Q: What is the target?

A: It is nitrogen regulatory protein P-II, a signalling protein that helps regulate nitrogen metabolism.

Q: The target sequence is: MKLVTAVLPPHRVPDVMRALQSFGVRGVTVTEVQGYTPKRVRVEIYRGAEYRVDLSPRLRLDVLTLDFDAADLVRVIRAAGARGTGGGVVWVTPVEEVVRIRTRERGPDAV

The starting binder, a 90-residue minibinder, is: GDIDIVEDLENGHIFVMEEVPELGVLVVMFAQRIEEDGEVYWKGTIYLYDLDDGEFLMRAKFPPVDTAEEVLEAYEEVSREALEEYKKRR

Structure prediction before any mutation:
């Protein structure tokens, strides 16, 4: 199985969620996170001045999926997340084992 | 403008998106259902963005509420307050 993860600006997430629903995604975990994004940094020059780094709010989406669906999910998320401004990244992580806590089902049957 | 709502009540997620062209702002809410000690409640965060370039402007949170309907009511109050605060600062 695979874990598909996207980190997106919150304003891009509603469209991505709608696309995931249309794809038939059953479960999505959403986590509020902060992201460092290098932008033009305002340098206030005073003796020994330091750059200030702005952290931007992001939402992390996690979807457990079957191996053969992972590439399609990446495409769906990228297409929906690319509409408009902001940025984002999606990646795929192999998952060695999945167990549904309530039923103890494993692997594909746990999703 | 019109309010766009995306619900995933099975997973306990509600998103709201509202364009406010007169201020050049996009308002976005994310709310989550929390189940804790036999109680169920919702908490949410509202984000304001520049409508044209997507720059993050400000964040606001509201007190926990009991139902998804109350989330939408809280959205109306808190987003209005956040927009007024933004107007004062610009």
């Amino acid at each position: 199985m695979k874990l598909v993860t996207a980190v997106l600006p919150p304003h891009r997430v509603p469209d991505v969620m709608r696309a995931l629903q249309s794809f038939g995604v059953r479960g999505v975990t959403v986590t509020e996170v902060q992201g460092y994004t290098p932008k033009r940094v305002r340098v206030e020059i005073y003796r020994g001045a330091e750059y200030r780094v702005d952290l931007s709010p992001r939402l992390r989406l996690d979807v457990l999926t079957l191996d053969f669906d992972a590439a399609d999910l990446v495409r769906v998320i990228r297409a929906a997340g690319a509409r408009g401004t902001g940025g984002g990244v999606v990646w795929v992580t192999p998952v060695e084992e999945v167990v549904r806590i309530r039923t103890r089902e494993r692997g594909p049957d746990a999703v | 403008g019109d309010i766009d709502i995306v619900e995933d009540l099975e997973n306990g997620h509600i998103f709201v998106m509202e364009e406010v062209p007169e201020l050049g702002v996009l308002v976005v809410m994310f709310a989550q259902r929390i189940e804790e000690d036999g109680e169920v409640y919702w908490k949410g965060t509202i984000y304001l963005y520049d409508l044209d370039d997507g720059e993050f402007l400000m964040r606001a949170k509201f007190p926990p509420v009991d139902t998804a309907e109350e989330v939408l009511e809280a959205y109306e109050e808190v987003s209005r307050e956040a927009l007024e605060e933004y107007k004062k600062r610009r």

Where is the site?

A: It spans a helical stretch of the target from P10 to Q21, the loop around R26, and strand residues including V30, E32, P57 and L59, with T85 in a nearby loop. The binder meets it mainly with a β-sheet. All structures and changes in binding described here are predicted, not measured.

Q: The first trial takes the starting design as the baseline and changes F to Y at binder position 56, in a loop. What happens?

A: Computed binding goes up, and the variant becomes the baseline. Both rings rest against target P57. Tyrosine keeps that nonpolar contact and adds a hydroxyl, which may suit a partly exposed spot, but no new contact accounts for the gain.

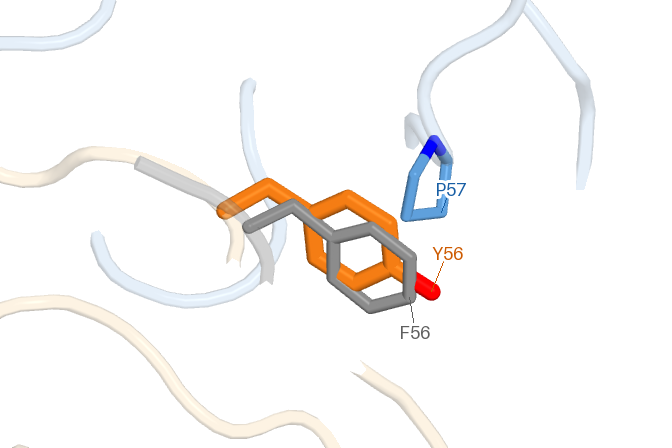
F to Y at position 56 beside target P57, with the old side chain gray, the new one orange and target residues blue. The close-ups each come from a single predicted structure, whose polar contacts are dashed; some don't hold up in repeat predictions, and the text doesn't count them.

Q: What about I to K at position 5, D to Q at 8, V to H at 28 and Y to M at 47?

A: Computed binding goes down sharply, and the binder has no reliable placement. In the baseline, binder Y47 lies against target P10 and P57 and hydrogen-bonds to E32, while binder V28 touches target H11. Methionine cannot replace the hydroxyl, and histidine is bulkier and more polar than valine. Either could matter, as could the other substitutions.

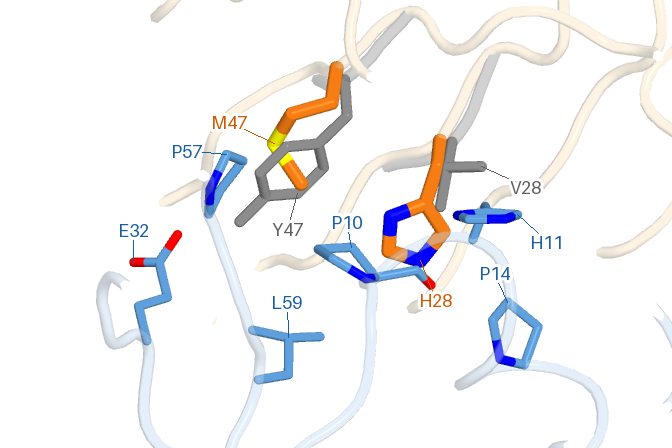
Y to M at position 47 and V to H at 28, overlaid on the baseline pose near target P10, H11, E32 and P57.

Q: And E to K at position 7, N to R at 11, V to A at 28 and D to P at 53?

A: The predicted effect is negative. Binder R11 keeps a hydrogen bond to the backbone of target R26 and also reaches V25 and G27, while binder A28 touches target P10 as well as H11. However, hydrogen bonds from binder positions 7, 32 and 53 to target Q21, V30 and T85, respectively, disappear. The new contacts apparently do not compensate.

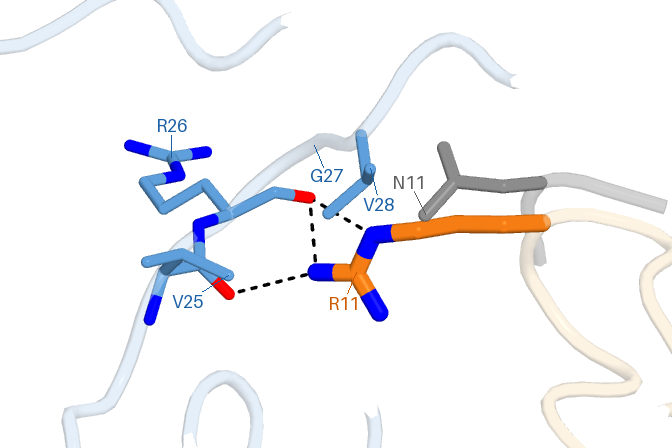
N to R at position 11, with target V25, R26, G27 and V28.

Q: What does D to E at position 53 do alone?

A: Computed binding is essentially unchanged, so the baseline stays. Either residue hydrogen-bonds through its backbone to target T85. Lengthening the side chain while keeping its charge plausibly leaves such a bond alone.

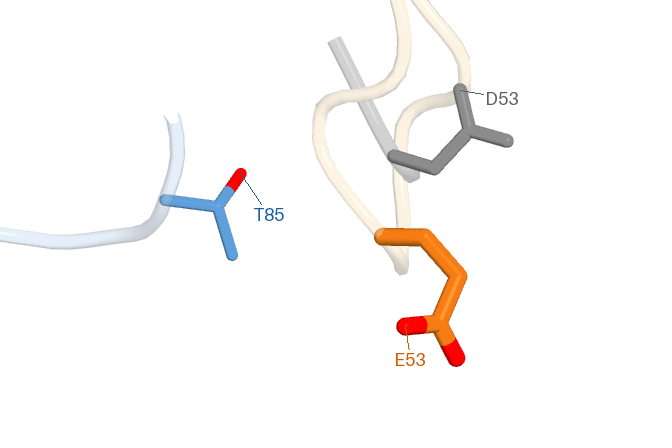
D to E at position 53, with target T85.

Q: How does F to N at position 30, in the third strand, fare?

A: It is expected to hurt badly. Binder F30 covers target V30, E32 and L59, and with asparagine no dependable bound arrangement emerges. A small polar amide is probably a poor cover for this largely nonpolar patch.

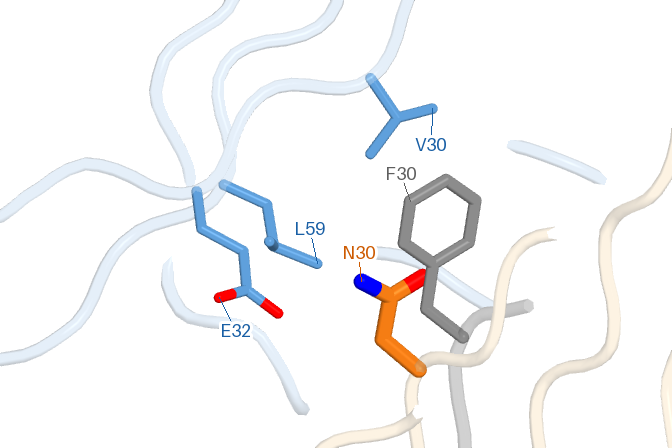
F to N at position 30, with target V30, E32 and L59.

Q: What about V to A at position 6, in the first strand?

A: Computed binding goes down a long way, and the binder's position becomes uncertain. In the baseline, binder V6 leans against target R18. Alanine offers less nonpolar surface and favors strands less than valine, so both the contact and the strand may suffer.

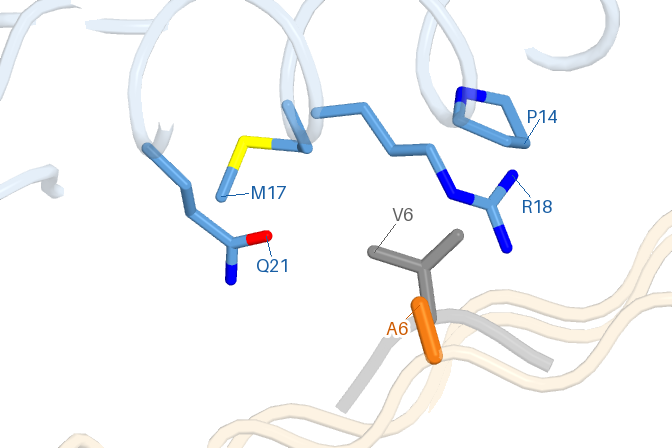
V to A at position 6, overlaid on the baseline pose near target P14, M17, R18 and Q21.

Q: And next door, I to D at position 5?

A: The predicted effect is strongly negative, with no trustworthy model of the complex. Binder I5 hydrogen-bonds to target R18 through its backbone, which aspartate could also do in principle. Isoleucine's branched side chain may help hold the strand in the shape that bond needs.

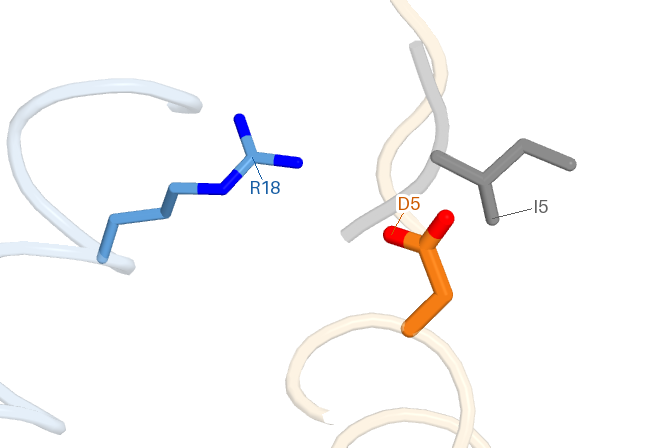
I to D at position 5, overlaid on the baseline pose beside target R18.

Q: What follows from E to L at position 10, N to G at 11, F to Y at 15 and D to E at 53?

A: Together they are expected to hurt greatly, leaving the binding mode unresolved. Binder F15 normally sits against target V13, P14 and M17, a nonpolar patch where a hydroxyl may lack a partner. Glycine also removes the side chain of binder N11, which hydrogen-bonds to the backbone of target R26. The substitution at 53 is neutral alone, but the others cannot be separated.

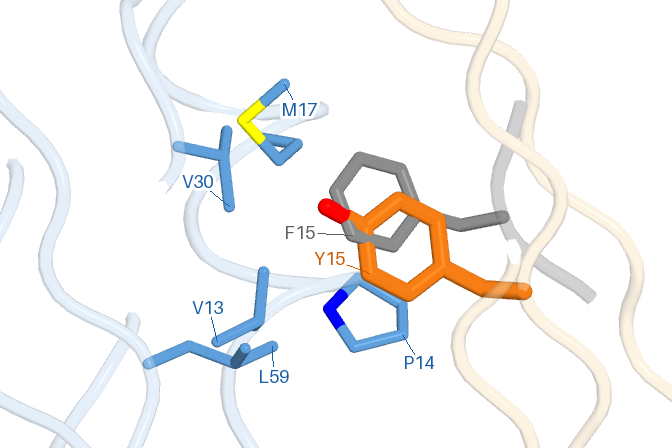
F to Y at position 15, with target V13, P14, M17, V30 and L59.

Q: What about E to M at position 7, D to N at 8, Y to F at 49 and D to Q at 53?

A: Computed binding goes down steeply, and no convincing docked structure remains. Binder E7 and D53 use their backbones to bond to target Q21 and T85, D8 only grazes the target, and Y49 rests on target P10 and H11. Three negative charges and a hydroxyl go at once, but the contacts do not single out a cause.

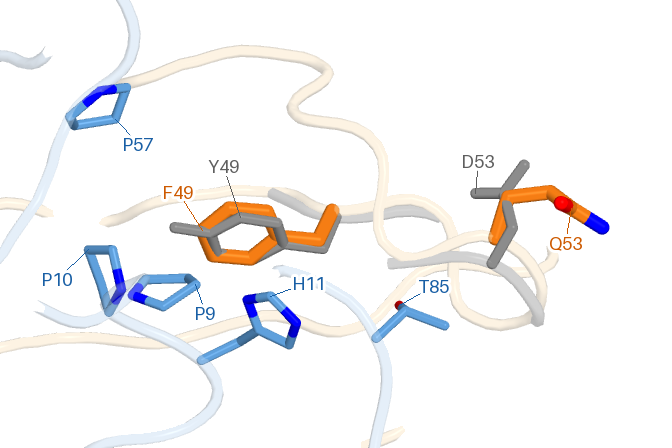
Y to F at position 49 and D to Q at 53, overlaid on the baseline pose near target P10, H11, P57 and T85.

Q: And E to A at position 10, L to F at 26, F to Y at 30 and Q to N at 32?

A: The predicted effect is large and negative. Binder F26 still meets target H11, and binder Y30 still covers target V30, E32 and L59. The shorter binder N32 loses the hydrogen bond to the backbone of target V30, and the bond from binder D53 to target T85 goes too. Some contacts form elsewhere, so these losses do not clearly explain so big a drop.

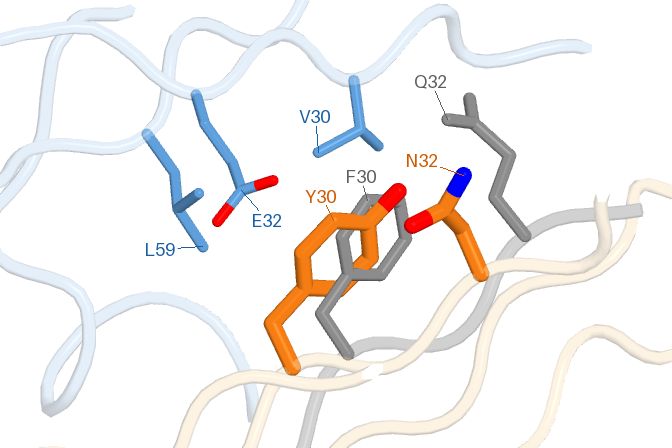
F to Y at position 30 and Q to N at 32, with target V30, E32 and L59.

Q: What does I to Y at position 5 do?

A: It is expected to hurt, though less than aspartate there. The backbone hydrogen bond to target R18 gives way to a glancing contact. Both results fit the idea that isoleucine helps position this strand, even though its bond to the target comes from the backbone.

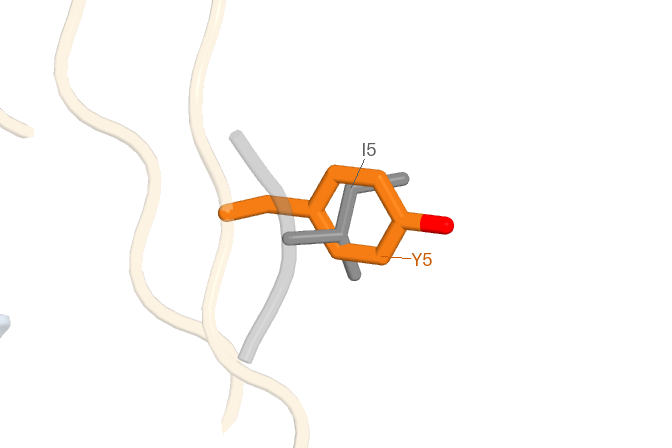
I to Y at position 5, with no target residue near enough to be drawn.

Q: What about N to G at position 11, H to L at 13, Q to S at 32 and Y back to F at 56?

A: Computed binding goes down heavily, and the binder finds no well-defined seat. Binder N11 and Q32 hydrogen-bond to the target backbone at R26 and V30, and binder H13 lies against target V30, so the set strips or shortens polar side chains along that edge. It also undoes the favorable substitution beside target P57. How the loss divides among them is unknown.

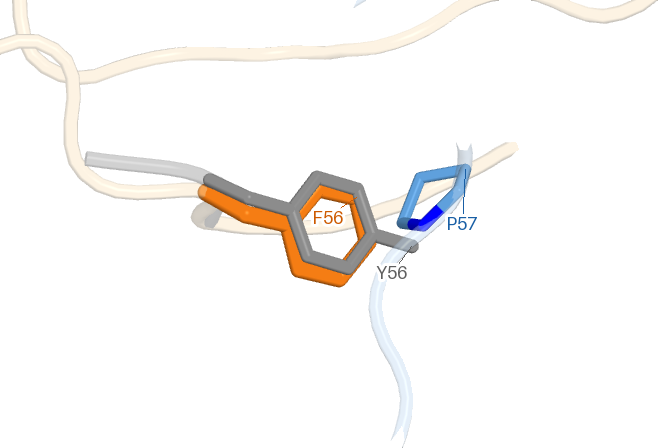
Y to F at position 56, overlaid on the baseline pose beside target P57.

Q: How does F to M at position 30 fare?

A: The predicted effect is negative, but milder than with asparagine. Methionine still reaches target V30, E32 and L59. Nonpolar character seems to preserve the contact, while a flat, rigid ring probably fills the space better than a flexible chain.

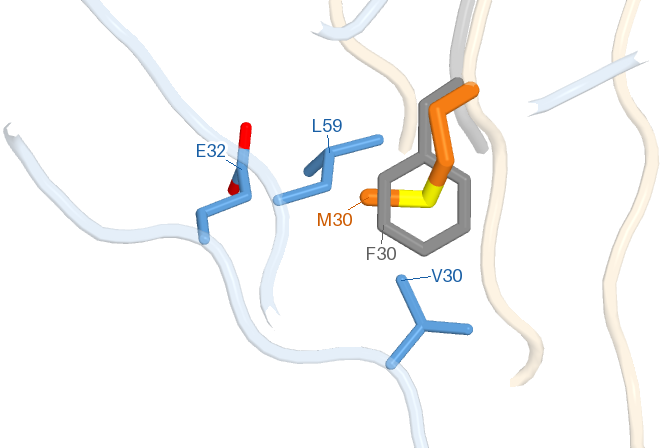
F to M at position 30, with target V30, E32 and L59.

Q: And H to Y at position 13, D to E at 53, L to P at 57 and R to Q at 59?

A: Computed binding goes up, and all four substitutions enter the baseline. Binder Y13 keeps histidine's contact with target V30 and adds hydrogen bonds to the backbone of target V28 and V30. Binder F15, M17 and V28 gain contacts with target V30, H11 and P10, respectively.

Meanwhile, binder Q32 loses its bond to target V30, and binder E53 no longer holds target T85. Binder P57 has no lasting target contact, and Q59 only brushes the target. The tyrosine is a plausible source of the gain, since it offers both a ring and a hydroxyl to the target's strand edge, but it is not tested alone.

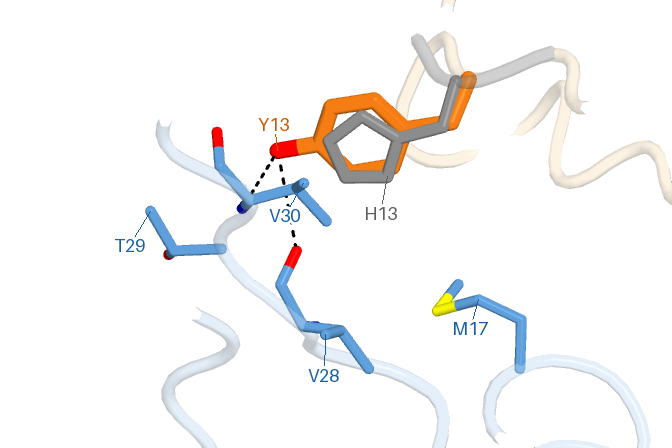
H to Y at position 13, with target M17, V28, T29 and V30.

Q: What comes of D to P at position 4, E to Q at 10, L to F at 26 and G to D at 54?

A: The set is expected to hurt. In the current baseline, binder D4 and E10 form salt bridges with target R18 and R26, and both are lost. That may outweigh relieving the repulsion between binder D4 and target D15. Binder position 26 also loses touch with target H11, and position 54 loses its backbone hydrogen bond to target K39, so every substitution is a candidate.

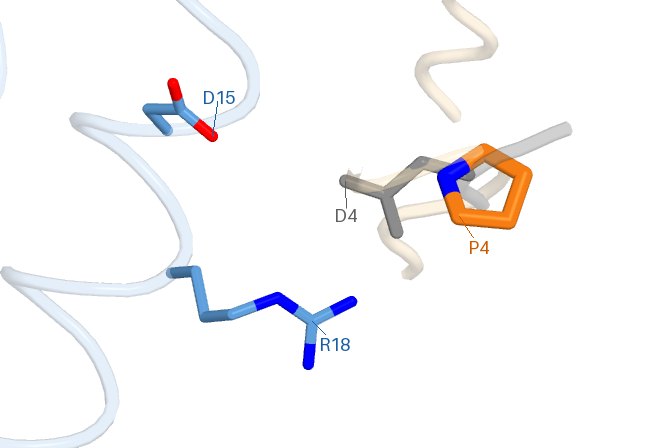
D to P at position 4, with target D15 and R18.

Q: What about N to S at position 11, Y to A at 47, Y to F at 49 and E to N at 55?

A: Computed binding goes down by a wide margin. Binder A47 gives up the tyrosine's contact with target P10 and hydrogen bond to E32, and only skims P57. Binder F49 stays against target H11 but lacks the hydroxyl to bond with T85, and binder S11 no longer holds the backbone of target R26. Binder N55 remains peripheral. The drop probably reflects several of these losses together.

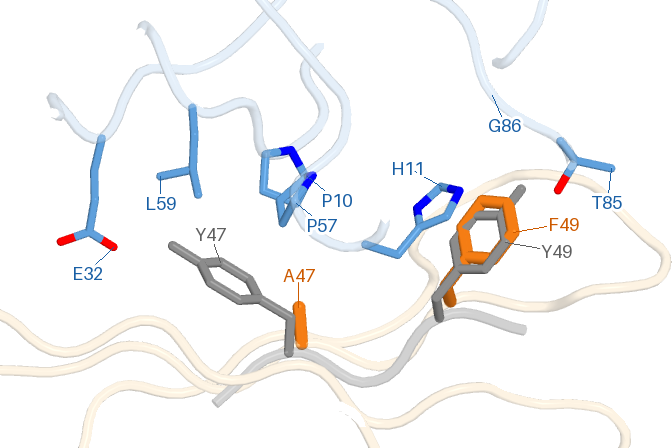
Y to F at position 49 and Y to A at 47, with target P10, H11, E32, P57 and T85.

Q: What does L to I at position 72, in the binder's helix, do?

A: The predicted effect is neutral, and the substitution is not kept. Neither residue makes a sustained contact with the target, and they are alike in size and nonpolar character.

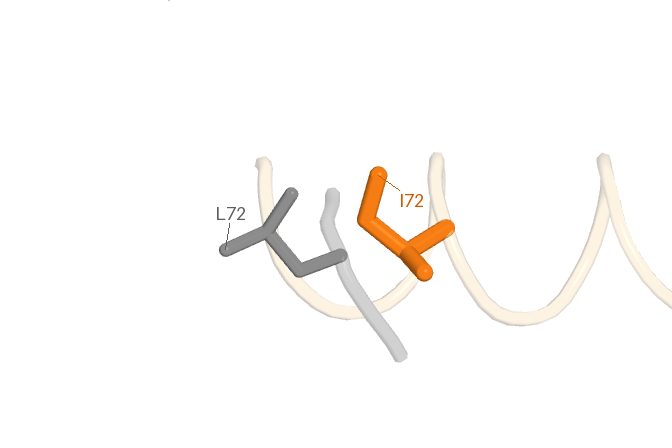
L to I at position 72, with no target residue within drawing range.

Q: And V to A at position 16, in the second strand?

A: Computed binding stays about level, so the baseline stands. Neither side chain engages the target. The same substitution is very costly at binder position 6, probably because that valine lies in the interface.

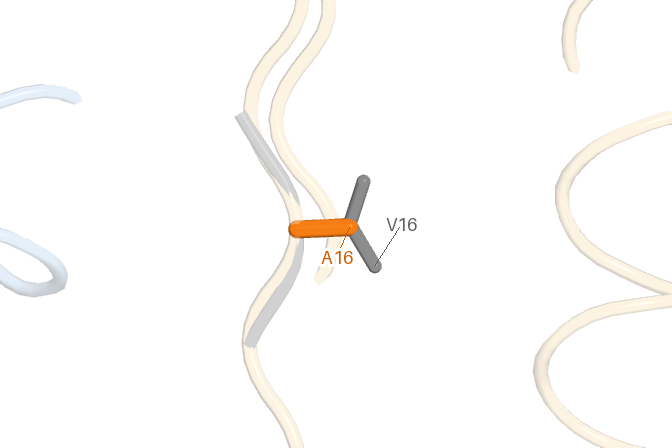
V to A at position 16, with no target residue close enough to show.

Q: Which design is best overall?

A: It is the one with F to Y at position 56, H to Y at 13, D to E at 53, L to P at 57 and R to Q at 59. Its computed binding is far above the starting design's, and its interface is modelled with confidence.

Its sequence is: GDIDIVEDLENGYIFVMEEVPELGVLVVMFAQRIEEDGEVYWKGTIYLYDLDEGEYPMQAKFPPVDTAEEVLEAYEEVSREALEEYKKRR

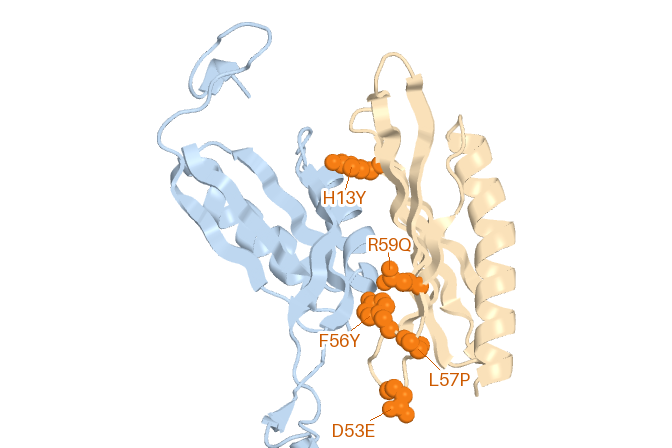
The final complex, with the target pale blue, the binder pale orange and side chains that differ from the start as orange spheres.

Q: What does this target want from a binder?

A: The predictions favor a sheet bearing nonpolar and aromatic side chains, edged with polar contacts. Single substitutions give the clearest evidence. They favor phenylalanine at binder position 30 over target V30 and L59, and the branched binder I5 and V6 beside the target helix. They also favor tyrosine at binder position 56, which in the final model touches target P9, P10, H11 and P57 and hydrogen-bonds to H11.

Support for the rest comes from grouped substitutions and modelled contacts. Binder F15 covers the nonpolar patch at target V13, P14 and M17, while binder L26 and V28 meet target H11. Tyrosines at binder positions 13, 47 and 49 combine ring contacts with hydrogen bonds to the target's strand backbone, E32 and T85, respectively. Binder N11 holds the backbone of target R26, and the acidic binder D4 and E10 pair with target R18 and R26.

The predictions argue against replacing the ring at binder position 30 with a polar or flexible side chain, shrinking V6, putting aspartate or tyrosine at 5, or removing several of the interface's hydrogen bonds or salt bridges at once.